The target is the acyl carrier protein from Streptomyces celluloflavus.

Target sequence: MNADARPTDTIHPADTTHPTASIRRIVLDFLEIEDAELTDTGRFREEYNASSLTAIEIQAELEREFRIVLGNEQARRMVNLATTCNVVGEALAEARAPGQTTAAHHGQRASA

Starting antibody Fv, heavy chain then light chain, each numbered sequentially: VH: EVQLVESGGGLVQPGGSLRLSCAASGFTSDRTITHWVRQAPGKGLEWVASIYPSYGLTSYADSVKGRFTISADTSKNTAYLQMNSLRAEDTAVYYCARHTLGYYPSSLGYALEYWGQGTLVTVSS VL: DIQMTQSPSSLSASVGDRVTITCRASQSNPYYLAWYQQKPGSAPSLLIYSASTLYSGVPSRFSGSRSGTDFTLTISSLQPEDFATYYCQQAKNILQFTFGQGTKVEIK

A model of the two together, with the target as the first chain:
């Protein structure tokens, strides 16, 4: 039992297949829509009337739930459920690779 | 450690103005939202206004909209509540409270973890 | 402004009693819901956040639960230091909050 009592504290960072259910629940809670209405590609802003406040809220709760920090570039990519899952998955993988920030991102990182 | 200290309360006549300050220390995140919450004598808690300086966002309860203005000076880690056109029903202890969004350090979502001790505003003839 | 209904407005209880306080919120999102304790002359202090998560240092006799838009604070065995006023709080969003009207728990 986790002393912190967070609902998904036990989601393991290396296995991203389990975060999808938690991400979906968080998105549904803040969009306040029925489960059946949310599709993988339905756009939060355009199809579900998400405000910029709602977007900030979803980002913040995902960060809290998964113990990650999302930058502005990552946040801008979270436009639907599918891209949100990808962003969170990437951030979880980054959190497990100590000290990795951006050194490998530019110019195709072939071994150098 | 984390502290919030309110100041600026006092006695004022109806129609008058006061400016409250909430000086914060021990906070390191720019994802922090400051709220003013008031409590009239013998009554419950009433949310009044909030500010999220990082996004330039503010919000007000209907009861104070148009009369109160919340602002912040991030260089001083201080939030302000300018209260104009004060009425007897504005008499209350005014608390500032804060919460931090995201994961740092173990943010509590929408719960107000940090509260000041309050400053009394009395609006009376 | 969003509306919350907190009940009861007051209750009398003895040490050792089980106490239940309820809030009916306008939204079912549990992340928006918190519970506070306030003693006379003091600022409120956080008990429960995200509807059911116990804040650090709060005794385990306190618990929170949710059924739809109905939220409950339970004190399983009331202690002398628990005689206070309790508030639920709901966020509409990150910038707009509403408190229940409070429940005063008094010594019987």
């Amino acid at each position: 039992m986790n002393a912190d009592a967070r609902p998904t504290d036990t989601i393991h960072p290396a296995d991203t297949t389990h975060p999808t259910a938690s991400i979906r629940r968080i998105v549904l809670d803040f969009l306040e829509i029925e489960d059946a209405e949310l599709t993988d590609t339905g756009r939060f802003r355009e199809e579900y009337n998400a405000s910029s406040l709602t977007a900030i809220e979803i980002q913040a709760e995902l960060e809290r739930e998964f113990r990650i920090v999302l930058g502005n570039e990552q946040a801008r990519r979270m436009v639907n459920l599918a891209t949100t899952c990808n962003v969170v998955g990437e951030a979880l993988a980054e959190a497990r690779a100590p000290g990795q920030t951006t050194a490998a991102h530019h110019g195709q990182r072939a071994s150098a | 450690e984390v502290q919030l200290v309110e100041s600026g309360g006092g006695l004022v006549q109806p129609g008058g103005s006061l400016r409250l300050s909430c000086a914060a220390s021990g906070f390191t995140s720019d994802r922090t939202i400051t709220h003013w919450v008031r409590q009239a004598p013998g009554k419950g808690l009433e949310w009044v206004a909030s500010i999220y300086p990082s996004y330039g966002l503010t919000s007000y309860a209907d009861s104070v909209k148009g009369r109160f203005t919340i602002s912040a000076d991030t260089s001083k880690n201080t939030a302000y509540l300018q209260m104009n056109s004060l009425r007897a029903e504005d008499t209350a202890v005014y608390y500032c409270a804060r919460h931090t969004l995201g994961y740092y350090p173990s943010s509590l979502g929408y719960a107000l973890e940090y509260w000041g001790q309050g400053t009394l505003v009395t609006v009376s003839s | 402004d969003i509306q919350m209904t907190q009940s009861p407005s007051s209750l009398s209880a003895s040490v050792g009693d089980r106490v239940t306080i309820t809030c009916r919120a306008s939204q079912s999102n549990p992340y928006y819901l918190a519970w506070y304790q306030q003693k006379p002359g003091s600022a409120p202090s956080l008990l429960i956040y995200s509807a059911s998560t116990l804040y650090s240092g709060v005794p385990s006799r306190f618990s929170g639960s949710r059924s739809g838009t109905d939220f409950t604070l339970t004190i399983s065995s009331l202690q002398p230091e628990d005689f206070a006023t309790y508030y639920c709080q709901q966020a509409k969003n990150i910038l707009q909050f509403t408190f229940g009207q409070g429940t005063k728990v008094e010594i019987k």

Every structure and every binding effect described here is computed; none has been measured in the laboratory.

The starting design is the first reference. What happens when a candidate carries one swap in CDR-H1, heavy-chain arginine 31 to tryptophan?

Prediction: predicted affinity is much lower, so the reference stays as it is. In the reference, heavy-chain Arg31 forms a salt bridge with target Glu63, and its side chain hydrogen-bonds to the backbone of target Leu70. With tryptophan the model finds no placement it trusts, so no new contacts can be read. A likely reason is charge: tryptophan is large and aromatic but cannot pair with an acid as arginine does.

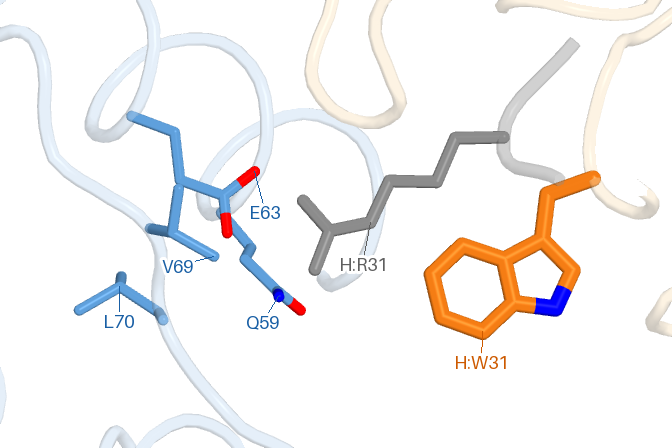
Heavy-chain arginine 31 (gray) to tryptophan (orange), laid onto the earlier design's pose, with target Gln59, Glu63, Val69 and Leu70 in blue. Here and below, any dashes link polar atoms that lie close in one sampled model; the discussion ignores those that don't recur across predictions.

Next, a candidate combines two swaps: heavy-chain leucine 108 to glutamate in CDR-H3, and light-chain leucine 95 to serine in CDR-L3. How does the pair fare?

Prediction: much lower predicted affinity, and neither swap is kept. Heavy-chain Leu108 makes only slight contact with target Arg64, while light-chain Leu95 packs against target Leu53. The candidate yields no reliable pose. Serine is smaller and more polar than leucine, which may weaken the greasy contact with Leu53, but the two swaps came together and the blame cannot be divided.

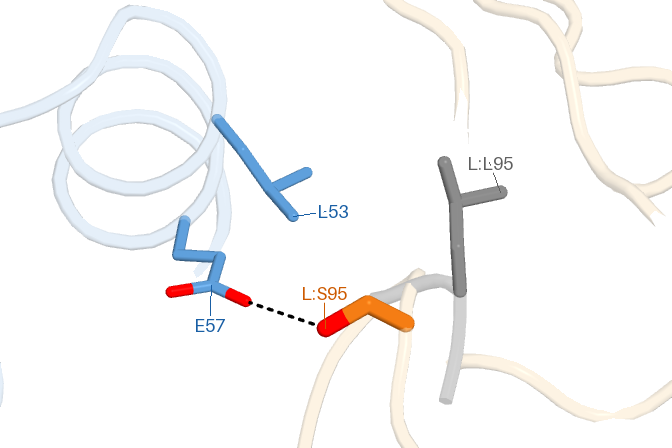
Light-chain leucine 95 to serine, shown with target Leu53 and Glu57.

Now a single swap in CDR-H3: heavy-chain glycine 109 to asparagine. Does a side chain here help or hurt?

Prediction: predicted affinity is higher, and the candidate becomes the reference. Glycine 109 only grazes target Arg64. Asparagine's side chain hydrogen-bonds to the backbone of target Ala60 and to target Glu61, and it also packs against Ala60. The pose shifts, and heavy-chain Leu101 gives up its own packing on Ala60. The gain plausibly comes from a small polar side chain where glycine had none to offer.

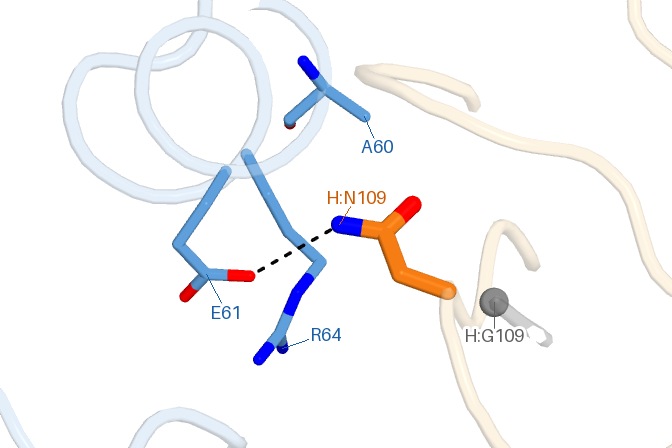
Heavy-chain glycine 109 to asparagine, shown with target Ala60, Glu61 and Arg64.

With Asn109 in place, three swaps arrive together: heavy-chain tyrosine 110 to glutamine in CDR-H3, light-chain tyrosine 32 to arginine in CDR-L1, and light-chain leucine 54 to glycine in CDR-L2. Where does predicted affinity go?

Prediction: it is higher again, and all three swaps are carried forward. Heavy-chain Tyr110 packed on target Phe30 and Glu57; Gln110 touches them only lightly. Light-chain Tyr32 packed on Phe30 and hydrogen-bonded to Glu57; Arg32 keeps the Phe30 contact and forms salt bridges with target Glu32 and Glu57. Position 54 has no lasting target contact before or after. In the shifted pose, the backbone of heavy-chain Ser107 bonds to target Arg64, and light-chain Asn29 packs on target Asp29 and hydrogen-bonds to its backbone. Arginine's charge suits this acidic patch and may contribute, though no candidate tests it alone.

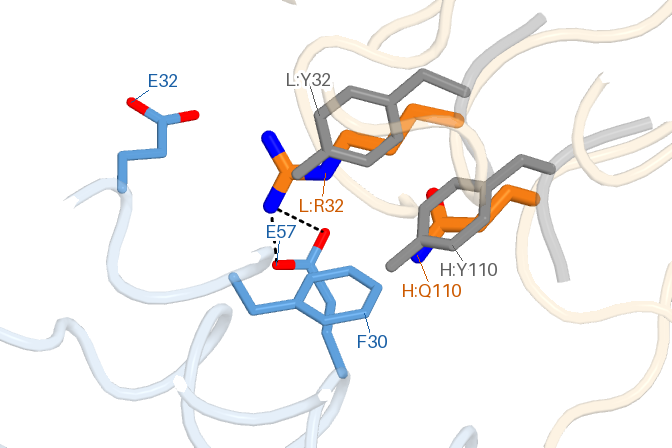
Light-chain tyrosine 32 to arginine and heavy-chain tyrosine 110 to glutamine, shown with target Phe30, Glu32 and Glu57.

What if heavy-chain arginine 31 to threonine, in CDR-H1, is paired with light-chain tyrosine 49 to leucine, in the framework?

Prediction: predicted affinity is much lower; the reference is unchanged. There, Arg31 holds its salt bridge with target Glu63, and light-chain Tyr49 packs on and hydrogen-bonds to target Arg64. The candidate has no dependable pose. Neither threonine nor leucine carries a charge, and leucine's side chain cannot hydrogen-bond, so both positions probably lose polar contacts. Their separate shares remain unknown.

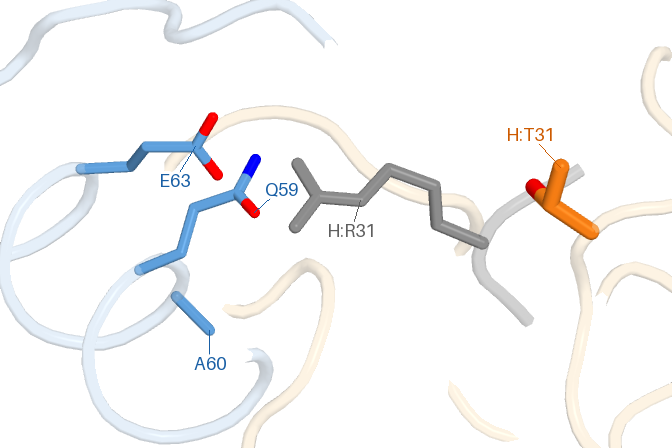
Heavy-chain arginine 31 to threonine, shown with target Gln59, Ala60 and Glu63.

Consider a very small swap in CDR-H3, heavy-chain glycine 102 to serine. Is it tolerated?

Prediction: lower predicted affinity, so glycine stays. Before and after, position 102 has only light contact with target Ala60, Glu63 and Arg64, although the pose shifts. These contacts do not explain the drop.

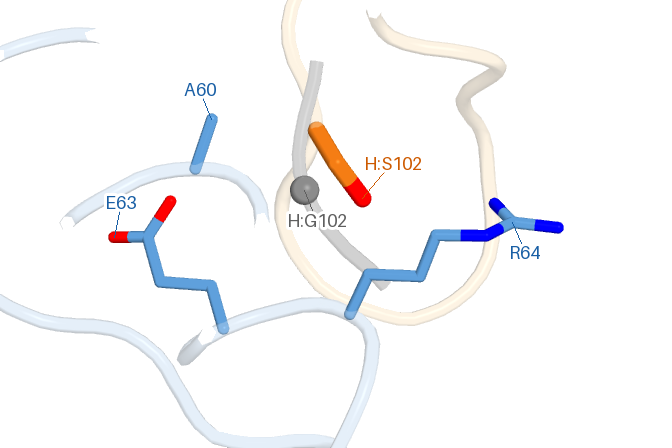
Heavy-chain glycine 102 to serine, shown with target Ala60, Glu63 and Arg64.

Next door in CDR-H3, heavy-chain tyrosine 103 to phenylalanine removes a single hydroxyl. Does that matter?

Prediction: predicted affinity is about the same, and the reference keeps its tyrosine. Tyr103 packs on target Glu63 and Arg67; Phe103 does likewise and adds target Ala103 in a shifted pose. The aromatic ring, rather than the hydroxyl, therefore seems to do most of the work here.

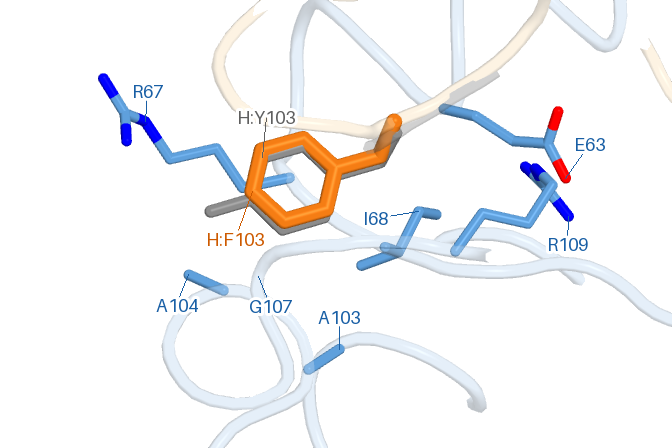
Heavy-chain tyrosine 103 to phenylalanine, shown with target Glu63, Arg67, Ile68, Ala103, Ala104, Gly107 and Arg109.

Tryptophan returns at heavy-chain position 31, now in company: arginine 31 to tryptophan in CDR-H1, with tyrosine 104 to valine and proline 105 to asparagine in CDR-H3. Does the company change the picture?

Prediction: predicted affinity is much lower, and none of the three is adopted. Trp31 trades the salt bridge with target Glu63 for packing on target His106. Val104 packs on target Gln108, where Tyr104 only brushed target Arg109, and the backbone of Asn105 gains a bond to Arg109. Elsewhere, three contacts disappear: the Ser107 backbone bond to target Arg64, light-chain Arg32's salt bridge with target Glu32, and light-chain Tyr49's hydrogen bond to Arg64. The new contacts apparently do not repay the lost polar ones.

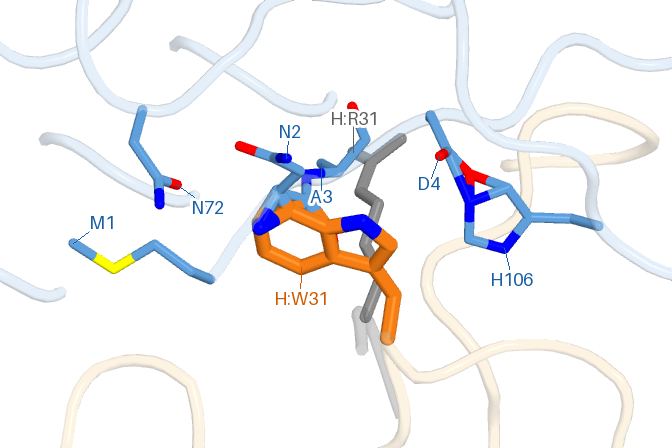
Heavy-chain arginine 31 to tryptophan, the old binder laid onto the new pose, with target Met1, Asn2, Ala3, Asp4, Asn72 and His106.

Can a polar but uncharged residue stand in for the arginine? This candidate has heavy-chain arginine 31 to asparagine in CDR-H1 and heavy-chain serine 107 to glutamate in CDR-H3.

Prediction: much lower predicted affinity, with the reference left alone. Asn31 has no lasting contact with the target, so the bridge to Glu63 is gone. Glu107 merely grazes target Arg64, where the backbone of Ser107 had bonded to it. Light-chain Arg32 also loses its bridge to target Glu32, and light-chain Tyr49 its hydrogen bond to Arg64. Asparagine's lack of charge may matter, but the swaps are not separated.

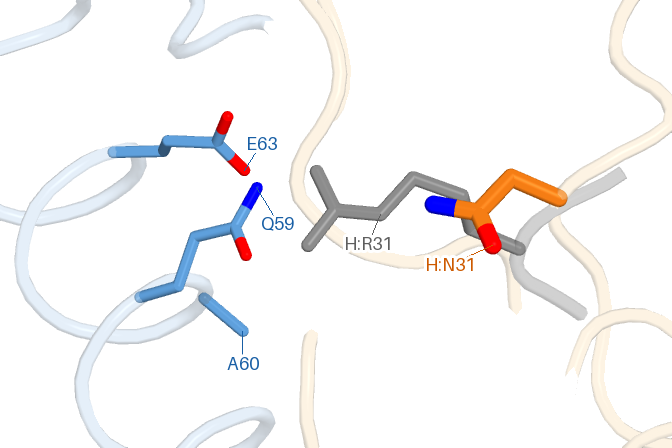
Heavy-chain arginine 31 to asparagine, shown with target Gln59, Ala60 and Glu63.

Turn to CDR-L1. What follows from cutting light-chain tyrosine 31 to alanine?

Prediction: predicted affinity is about the same, and tyrosine remains. Tyr31 packs on target Ile26, Asp29, Phe30 and Glu61; Ala31 keeps only Phe30. Light-chain Arg32 also loses its bridge to target Glu32, while heavy-chain Ser106 newly packs on target Arg109. So many lost contacts might suggest a drop, and the contact list does not explain why none is predicted.

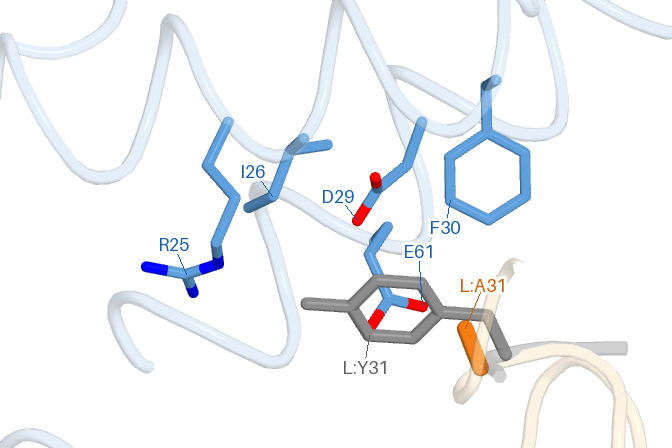
Light-chain tyrosine 31 to alanine, shown with target Arg25, Ile26, Asp29, Phe30 and Glu61.

Two neighbors in CDR-H3 now change at once: heavy-chain tyrosine 103 to arginine and tyrosine 104 to valine. What is the effect?

Prediction: lower predicted affinity, so both tyrosines stay. The complex is modelled in a different pose. Arg103 has no lasting target contact, whereas Tyr103 packed on target Glu63 and Arg67. Val104 only skims target Val69, as Tyr104 had skimmed Arg109. Losing the aromatic ring at 103 is a plausible cause, but the pair was not split.

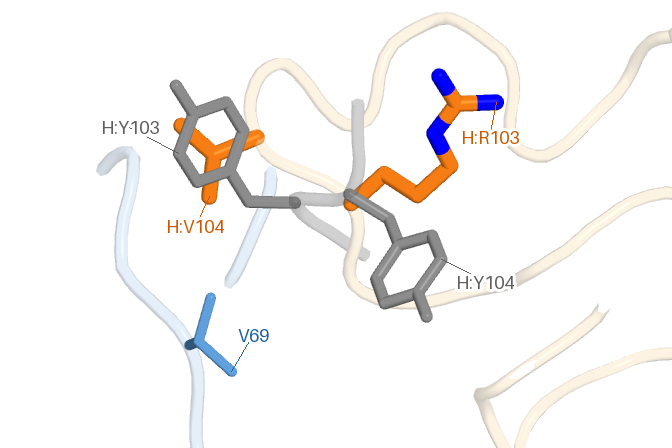
Heavy-chain tyrosine 103 to arginine and tyrosine 104 to valine, the old binder laid onto the new pose, with target Val69.

On the light chain, glutamine 27 to asparagine in CDR-L1 is joined by tyrosine 49 to glutamate in the framework. Does the reference survive the comparison?

Prediction: predicted affinity is higher, and this candidate, with both swaps, becomes the reference. Gln27 only skirted target Glu32; Asn27 hydrogen-bonds to it. Tyr49 packed on and hydrogen-bonded to target Arg64; Glu49 forms a salt bridge with it. Light-chain Arg32 gives up its bridge to Glu32 as the pose shifts. An acid facing Arg64 is a sensible charge match, though the two swaps share the credit.

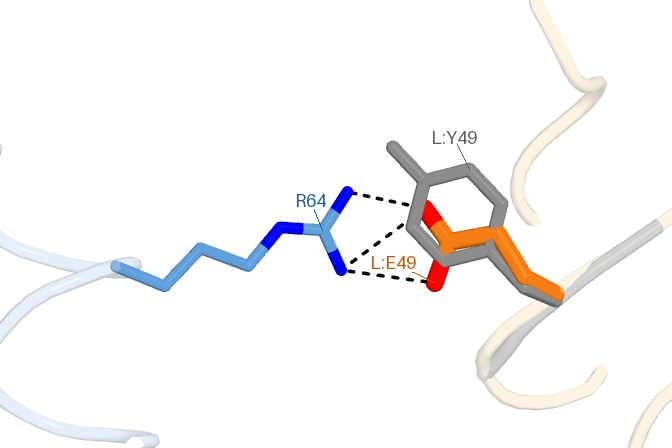
Light-chain tyrosine 49 to glutamate, the old binder laid onto the new pose, with target Arg64.

What if heavy-chain asparagine 109 to tyrosine, in CDR-H3, is combined with light-chain alanine 51 to lysine, in CDR-L2?

Prediction: predicted affinity is much lower; Asn109 and Ala51 remain. Tyr109 loses the contacts with target Ala60 and Glu61 and just touches Arg64. Lys51, by contrast, gains a salt bridge with Glu61 and packs on target Ile11. Heavy-chain Tyr52 and Tyr103 also pick up contacts, while Ser107 loses its backbone bond to Arg64. Bulky tyrosine seems a poor substitute for compact asparagine, yet lysine's part is untested.

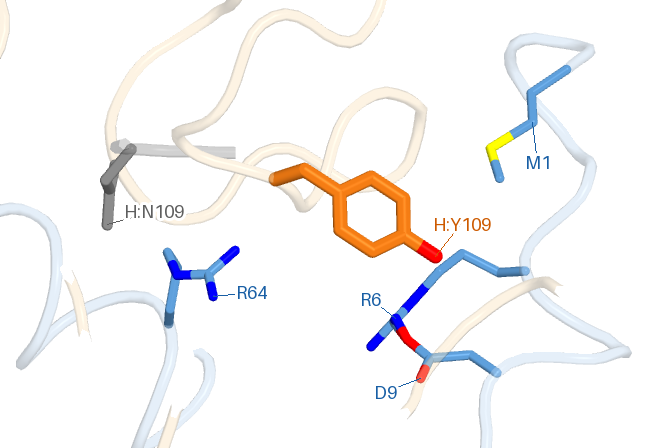
Heavy-chain asparagine 109 to tyrosine, the old binder laid onto the new pose, with target Met1, Arg6, Asp9 and Arg64.

Another trio follows: heavy-chain glycine 102 to serine in CDR-H3, light-chain tyrosine 31 to tryptophan in CDR-L1, and light-chain serine 52 to aspartate in CDR-L2. What does the model say?

Prediction: much lower predicted affinity, and no swap is kept. Ser102 still has only weak contacts. Trp31 holds target Ile26, Asp29, Phe30 and Glu61 but loses Ile11. Asp52 drops Ser52's faint touch on target Thr10. Light-chain Asn29 loses both contacts with target Asp29, while heavy-chain Tyr103 and Tyr104 gain packing on Val69 and Arg67. The contacts do not show which swap is responsible.

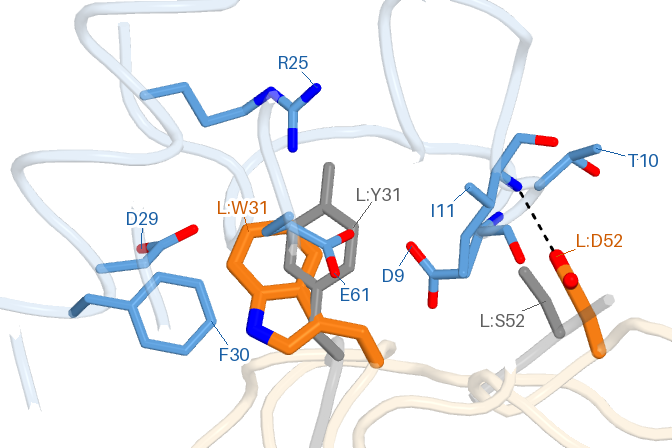
Light-chain tyrosine 31 to tryptophan and serine 52 to aspartate, shown with target Asp9, Thr10, Ile11, Arg25, Asp29, Phe30 and Glu61.

Would more aromatic bulk help? This candidate has heavy-chain tyrosine 104 to tryptophan and serine 107 to phenylalanine, both in CDR-H3, plus light-chain serine 52 to glycine in CDR-L2.

Prediction: predicted affinity is much lower, and the reference stands. Its Tyr104 packs on target Gln108 and hydrogen-bonds to that residue's backbone; Trp104 packs on Glu63 and Arg64 instead. Phe107 packs on target Ile56 and Ala60 but loses the backbone bond to Arg64. Gly52 has no lasting contact. Added packing evidently does not offset the combined changes.

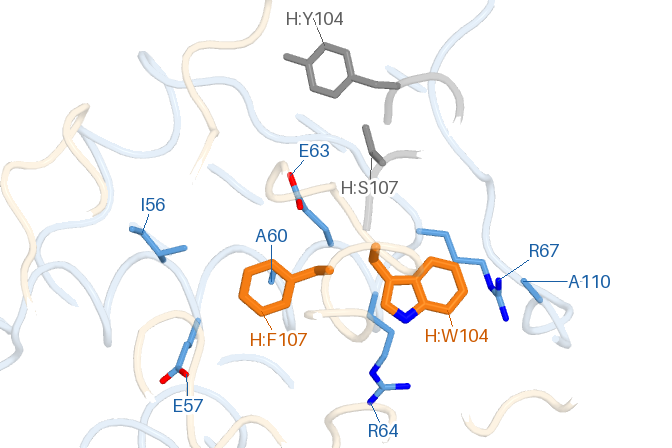
Heavy-chain tyrosine 104 to tryptophan and serine 107 to phenylalanine, the old binder laid onto the new pose, with target Ile56, Glu57, Ala60, Glu63, Arg64, Arg67 and Ala110.

The overall best is therefore the reference carrying heavy-chain Asn109 and Gln110 with light-chain Asn27, Arg32, Glu49 and Gly54. Its predicted affinity is much higher than the starting design's.

Final design, heavy chain then light chain: VH: EVQLVESGGGLVQPGGSLRLSCAASGFTSDRTITHWVRQAPGKGLEWVASIYPSYGLTSYADSVKGRFTISADTSKNTAYLQMNSLRAEDTAVYYCARHTLGYYPSSLNQALEYWGQGTLVTVSS VL: DIQMTQSPSSLSASVGDRVTITCRASNSNPYRLAWYQQKPGSAPSLLIESASTGYSGVPSRFSGSRSGTDFTLTISSLQPEDFATYYCQQAKNILQFTFGQGTKVEIK

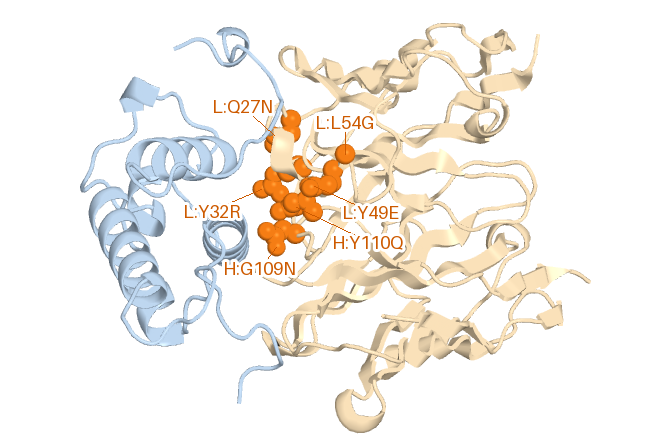
The whole final complex, target pale blue and binder pale orange, with the side chains that differ from the start as orange spheres.

What the predictions favor is a binder that matches this target's charges. Heavy-chain position 31 wants arginine, facing Glu63: tryptophan alone is much worse, and threonine and asparagine fail in combinations. Light-chain Arg32 facing Glu57, and Glu49 facing Arg64, fit the same logic, although each arrived alongside other swaps.

Heavy-chain position 109 favors compact, polar asparagine, which reaches Ala60 and Glu61; tyrosine there fared badly, but in a pair. Position 103 favors an aromatic ring, with or without the hydroxyl. Position 102 is best left as glycine. At 107, serine's backbone bond to Arg64 is worth preserving, since both combinations replacing it did much worse.

Light-chain position 31 tolerates alanine, so its wide contacts may count for less than they appear to. Light-chain Asn93, Ile94 and Leu95 line Leu53, where a greasy residue at 95 looks sensible but was tested only in a pair. The main things to avoid are giving up the charge at heavy-chain 31 and trusting extra bulk or new contacts to make up for lost polar ones.